A methionine on a helix of the target, a bacterial DUF2007 domain-containing protein, sat at the heart of this site, surrounded by side chains from a nanobody. The structures were all computed, and every verdict on binding was a prediction from those models, not a measurement.

The target was: MSSSEKMVEVYRASGEMQARVIQGLLESYGIPCLLKSDAASSVHAFTVDGMGEVRVMVWESMLDEAEKLIQGKDNG

The starting nanobody, numbered sequentially along its chain, was: QVQLQESGGGLVQAGGSLRLSCAASGNTSGINIMGWYRQAPGKEREFVAGILRTVTAYADSVKGRFTISRDNAKNTVYLQMNSLKPEDTAVYYCAALDLRRNRYYWGQGTQVTVSS

Folding the sequences together gives this model.
Amino acid sequence: MSSSEKMVEVYRASGEMQARVIQGLLESYGIPCLLKSDAASSVHAFTVDGMGEVRVMVWESMLDEAEKLIQGKDNG
Amino acid sequence: QVQLQESGGGLVQAGGSLRLSCAASGNTSGINIMGWYRQAPGKEREFVAGILRTVTAYADSVKGRFTISRDNAKNTVYLQMNSLKPEDTAVYYCAALDLRRNRYYWGQGTQVTVSS
């Protein structure tokens, strides 16, 4: 059991596809992450309306590193 | 705007294989992530596989049997489906995400039917 360190949001992914590949990216660099989705994230009839958001959560101590990886890697 | 064209679906016997393709056309310069979802009758749509550069992710139910790959020059993603089971029967939807436009694009779906 870790101490009182909490997980914080590093990125708001749009849908499970984006969330899972971002998770894979972070984990490949040794950053554990948790995916958190709202109950209302189900897509309504093939359109992106409420954005079925999935929050990518990391330990607070790793937030800056995770942000740099996501931002630096998104542009390819 | 971006259009996604799926192909490769069909009827196959259990244990068989199919390869799905999805080609993106139009203004594709901002597409970063491509992948697949599926929806079986009476069920919610579920994530199958996604790819961001070389990073891949799979739903647990298909891991080890399905392989996603991408041809960046053609903006085309492929799903190689091996060891197919009746529970893989679904409409498979291609998805692409344009991070710059904050836009999702969806294909019309291709039917995959796995007979027992």

That methionine, Met17, lay against the binder's Ile33, Tyr37, Phe47 and Ala95.

The first candidate put alanine in place of Val55 and aspartate in place of Ala57, both in CDR2. The valine had covered target Gly24 and Leu25, the alanine Arg20 and Val21. The predicted result was a large loss of binding. No reliable pose emerged, so I could only suspect that the helix disfavored lost packing or added charge.

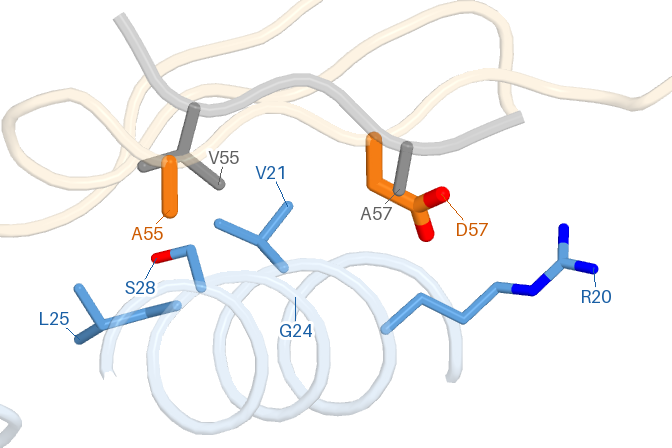
Alanine for Val55 and aspartate for Ala57 near target Arg20, Val21, Gly24 and Leu25, with old side chains gray, new ones orange and target residues blue. These views use one predicted model apiece and draw its polar contacts as dashes; the discussion ignores those that don't recur across predictions.

Next came glycine in place of Asn102 and leucine in place of Tyr104, in CDR3. The asparagine had grazed target Ser14 and Met51; the tyrosine had rested on both, hydrogen-bonding to Ser14's backbone. This looked like a far worse binder in the model, with no trustworthy geometry to explain why.

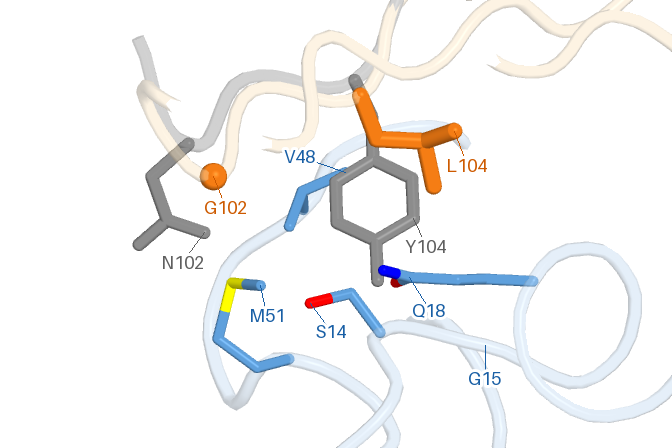
Leucine for Tyr104 and glycine for Asn102, overlaid on the earlier pose, near target Ser14 and Met51.

Arginine in place of that same Tyr104 was then paired with aspartate in place of Gly50, which had brushed target Met17 and Val21. Predicted binding was severely impaired. The pose was uncertain, and either new charge might have been responsible.

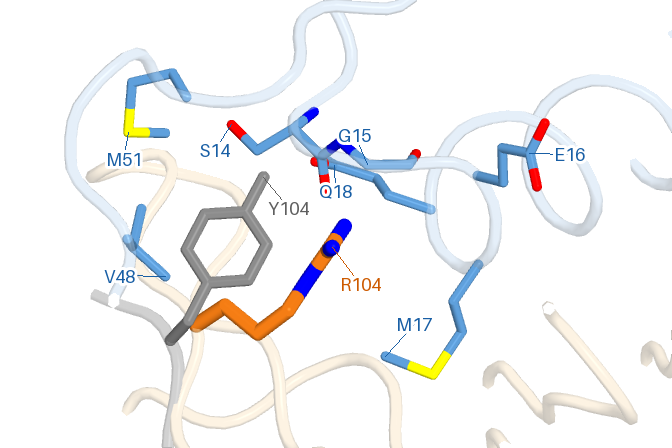
Arginine for Tyr104, overlaid on the earlier pose, near target Ser14, Gln18 and Met51.

Asparagine in place of Tyr104, alone, was expected to bind about as well as the running best, still the starting design. It hydrogen-bonded to target Ser14, perhaps offsetting the lost ring, but was not kept.

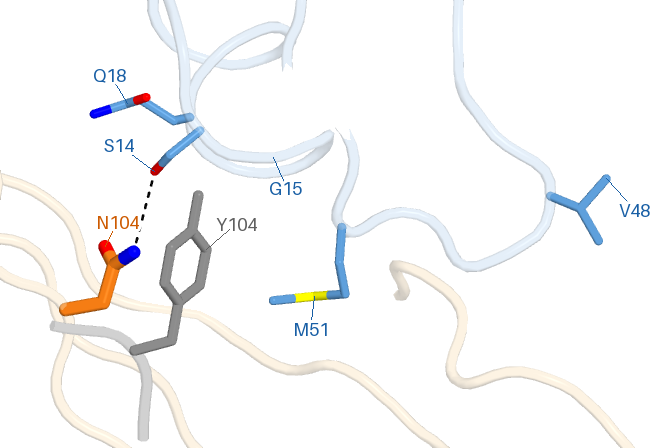
Asparagine for Tyr104 near target Ser14, Gln18 and Met51.

Then came methionine in place of Leu52, which had touched target Val21, and alanine in place of Leu97, which had touched Gln18. Predicted affinity rose, and the pair became the running best. The flexible methionine reached target Leu25 as well as Val21, while the alanine retained Gln18. Broader hydrophobic coverage plausibly helped, though neither substitution was tested alone.

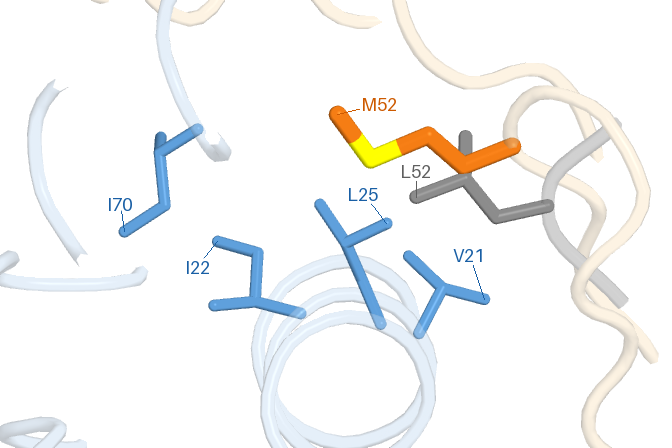
Methionine for Leu52 near target Val21, Ile22 and Leu25.

The next candidate had isoleucine in place of CDR1's Asn32, which had skimmed target Ile70, and leucine in place of Val55, over Gly24 and Leu25. I judged it a heavy loser for predicted binding. The isoleucine found no stable partner, while the leucine added target Val21. Those contacts did not explain the drop.

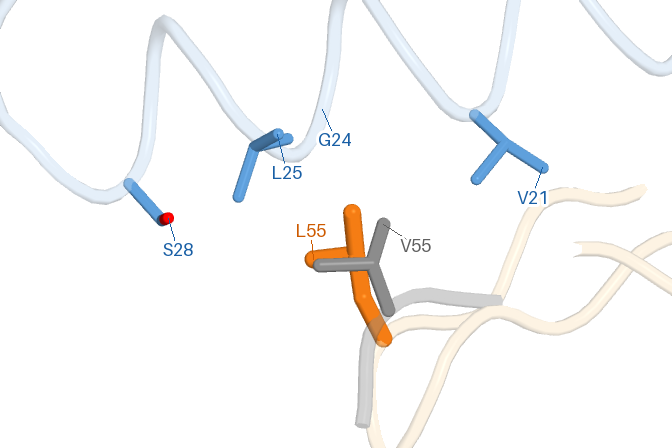
Leucine for Val55 near target Val21, Gly24 and Leu25.

For leucine in place of Ile51, a CDR2 residue just within reach of target Val21, the computed result was parity with the running best. The contact stayed marginal, and isoleucine was retained.

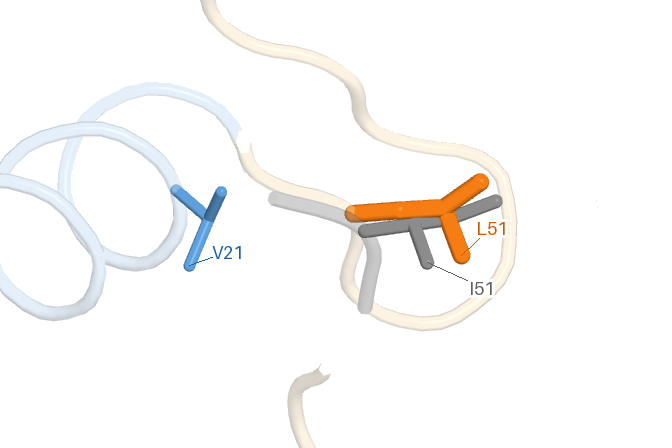
Leucine for Ile51 near target Val21.

Glycine in place of Val55, over target Gly24 and Leu25, came with valine in place of Tyr104, which by then lay against target Ser14, Met17, Gln18 and Met51. The modelled variant looked like a much poorer binder. It could not be placed reliably; shrinking both side chains may have removed too much packing surface.

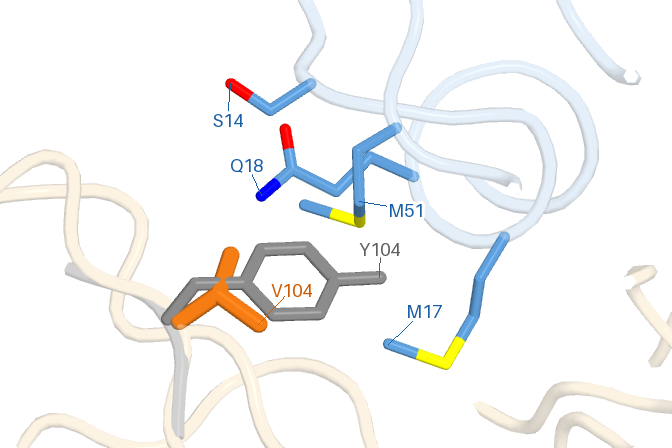
Valine for Tyr104, overlaid on the earlier pose, near target Ser14, Met17, Gln18 and Met51.

Alanine in place of Val55 and aspartate in place of Ala57 were then tried on the newer background, where Ala57 touched only target Arg20. Binding-wise, the prediction was again badly impaired. No dependable pose appeared, so placing an acid near that arginine was apparently not enough.

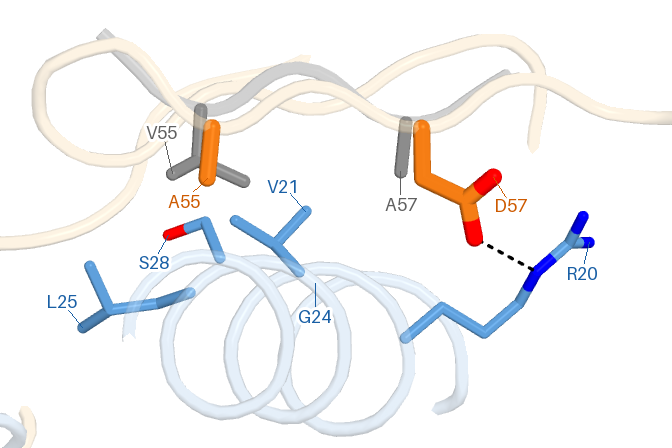
Alanine for Val55 and aspartate for Ala57 near target Arg20, Gly24 and Leu25.

In CDR3, isoleucine went in place of Ala96, which had grazed target Met17, and valine in place of Asn102, which had grazed Tyr11, Arg12 and Ser14. This candidate was predicted to bind about as avidly as the running best. The isoleucine made no lasting contact and the valine only brushed Ser14; neither was kept.

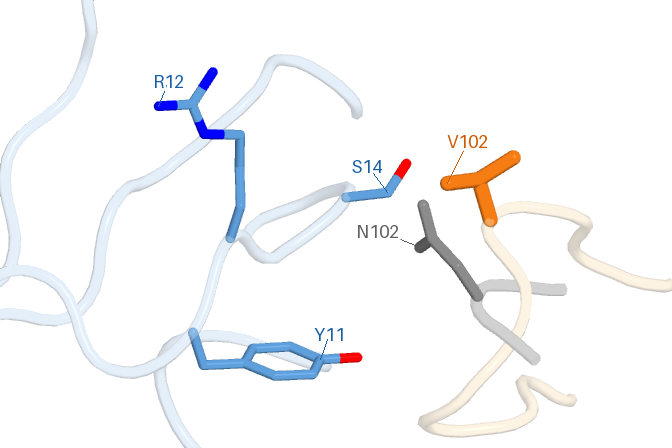
Valine for Asn102 near target Tyr11, Arg12 and Ser14.

Asparagine in place of Tyr104 returned, now replacing a ring that spanned target Ser14, Met17, Gln18 and Met51. Computed affinity rose above the running best, and the substitution was carried forward. The small amide hydrogen-bonded to target Gln18. Since it had been neutral earlier, its value seemed to depend on context, possibly the room left by binder Ala97.

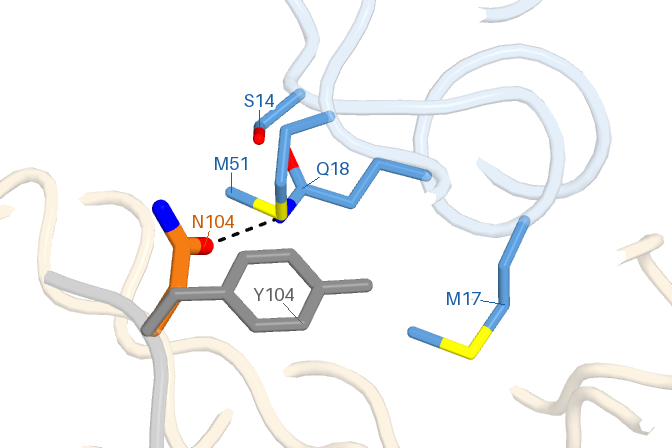
Asparagine for Tyr104 near target Ser14, Met17, Gln18 and Met51.

Leucine in place of Tyr58 altered a CDR2 residue whose backbone hydrogen-bonded to target Arg20. I called it neutral for predicted binding, and it was set aside. The bond survived, as main-chain bonds often do when a side chain changes.

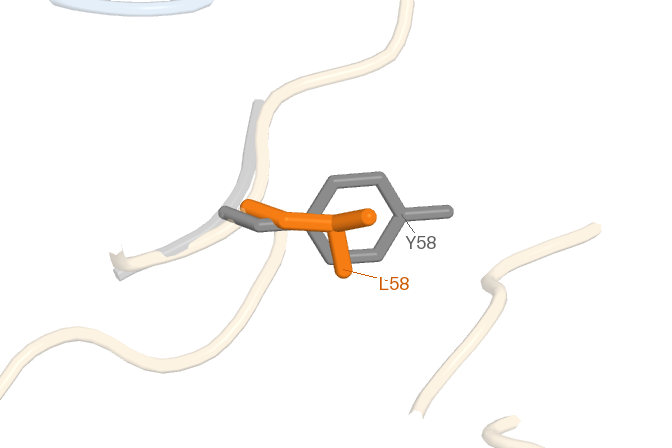
Leucine for Tyr58, with no target residue close enough to draw.

Leucine in place of Arg100 changed a CDR3 side chain that had bonded to the backbone of target Gln71. The modelled result was a tie with the running best. Leucine leaned on Gln71 instead, perhaps an even trade, and arginine stayed.

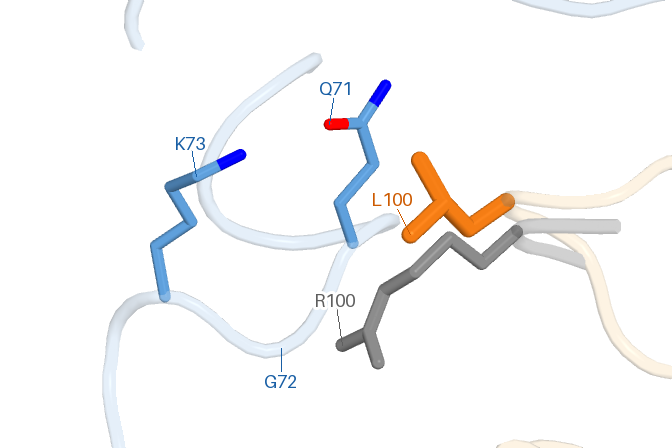
Leucine for Arg100 near target Gln71, Gly72 and Lys73.

CDR1 then received aspartate in place of Asn32, lightly touching target Ile70 and Asp74, and asparagine in place of Gly35, lightly touching Met17. In the prediction, this looked like a far weaker binder. The aspartate held no steady contact. The asparagine bonded to Met17's backbone, but the pose shifted and binder Tyr37 lost its own bond there, suggesting crowding around the methionine.

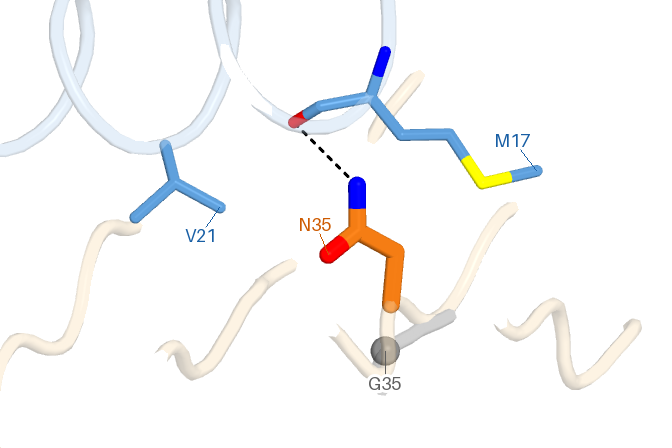
Asparagine for Gly35 near target Met17 and Val21, with the old binder overlaid on the new pose.

Aspartate in place of Asn32 was next combined with valine in place of Ala57, the neighbor of target Arg20. Predicted binding was improved, and both joined the running best. The aspartate again lacked a firm partner, while valine reached target Val21 as well as Arg20, plausibly filling a hydrophobic gap. Binder Asn102 also gained hydrogen bonds to target Ser14 and the backbone of Arg12. The credit could not be divided.

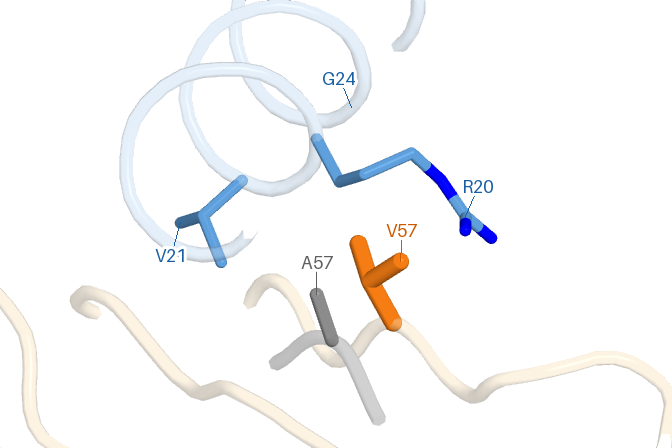
Valine for Ala57 near target Arg20, Val21 and Gly24.

Another candidate put threonine in place of Val55, over target Gly24 and Leu25, and serine in place of Leu99, which had nestled against target Tyr11, Gln18 and Ile22. It was expected to bind less avidly than the running best. Threonine preserved valine's contacts, but serine kept only Tyr11, backbone bond included. Either polar replacement could have weakened hydrophobic packing.

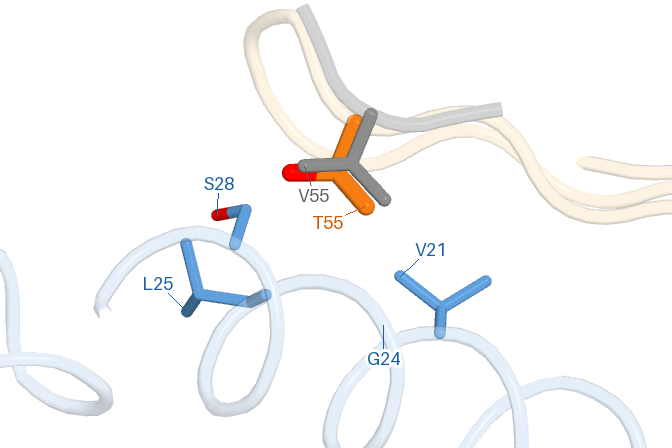
Threonine for Val55 near target Gly24 and Leu25.

The best design overall carried Asp32, Met52, Val57, Ala97 and Asn104, and was predicted to bind far better than the start, with a confidently modelled interface.

Its sequence was: QVQLQESGGGLVQAGGSLRLSCAASGNTSGIDIMGWYRQAPGKEREFVAGIMRTVTVYADSVKGRFTISRDNAKNTVYLQMNSLKPEDTAVYYCAAADLRRNRNYWGQGTQVTVSS

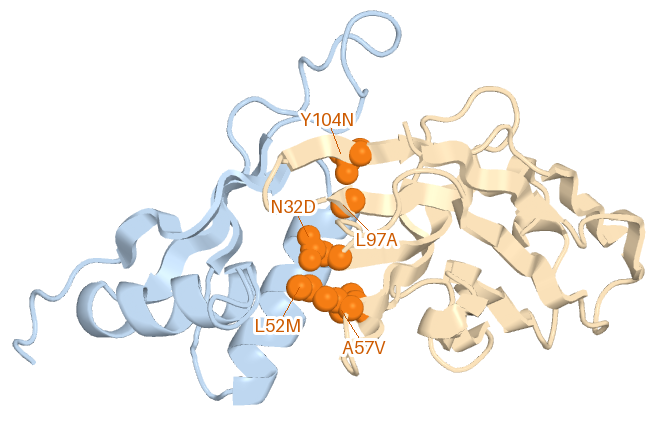
The whole final complex, target pale blue and binder pale orange, with side chains that differ from the start as orange spheres.

So what did this target want? The predictions favored enclosing its Met17 with binder Ile33, Tyr37, Phe47 and Ala95, and covering its helix from Arg20 to Leu25 with hydrophobic Met52, Val55 and Val57. In CDR3 they favored a small Ala97, a nonpolar Leu99, and asparagines at 102 and 104 hydrogen-bonding to target Ser14 and Gln18.

The warnings all came from paired substitutions, so they were less certain. Every candidate that replaced Val55 fared worse, whether the newcomer was smaller, larger or more polar. The predictions also favored leaving the binder's Gly35 and Gly50 alone, and keeping charge away from its positions 57 and 104.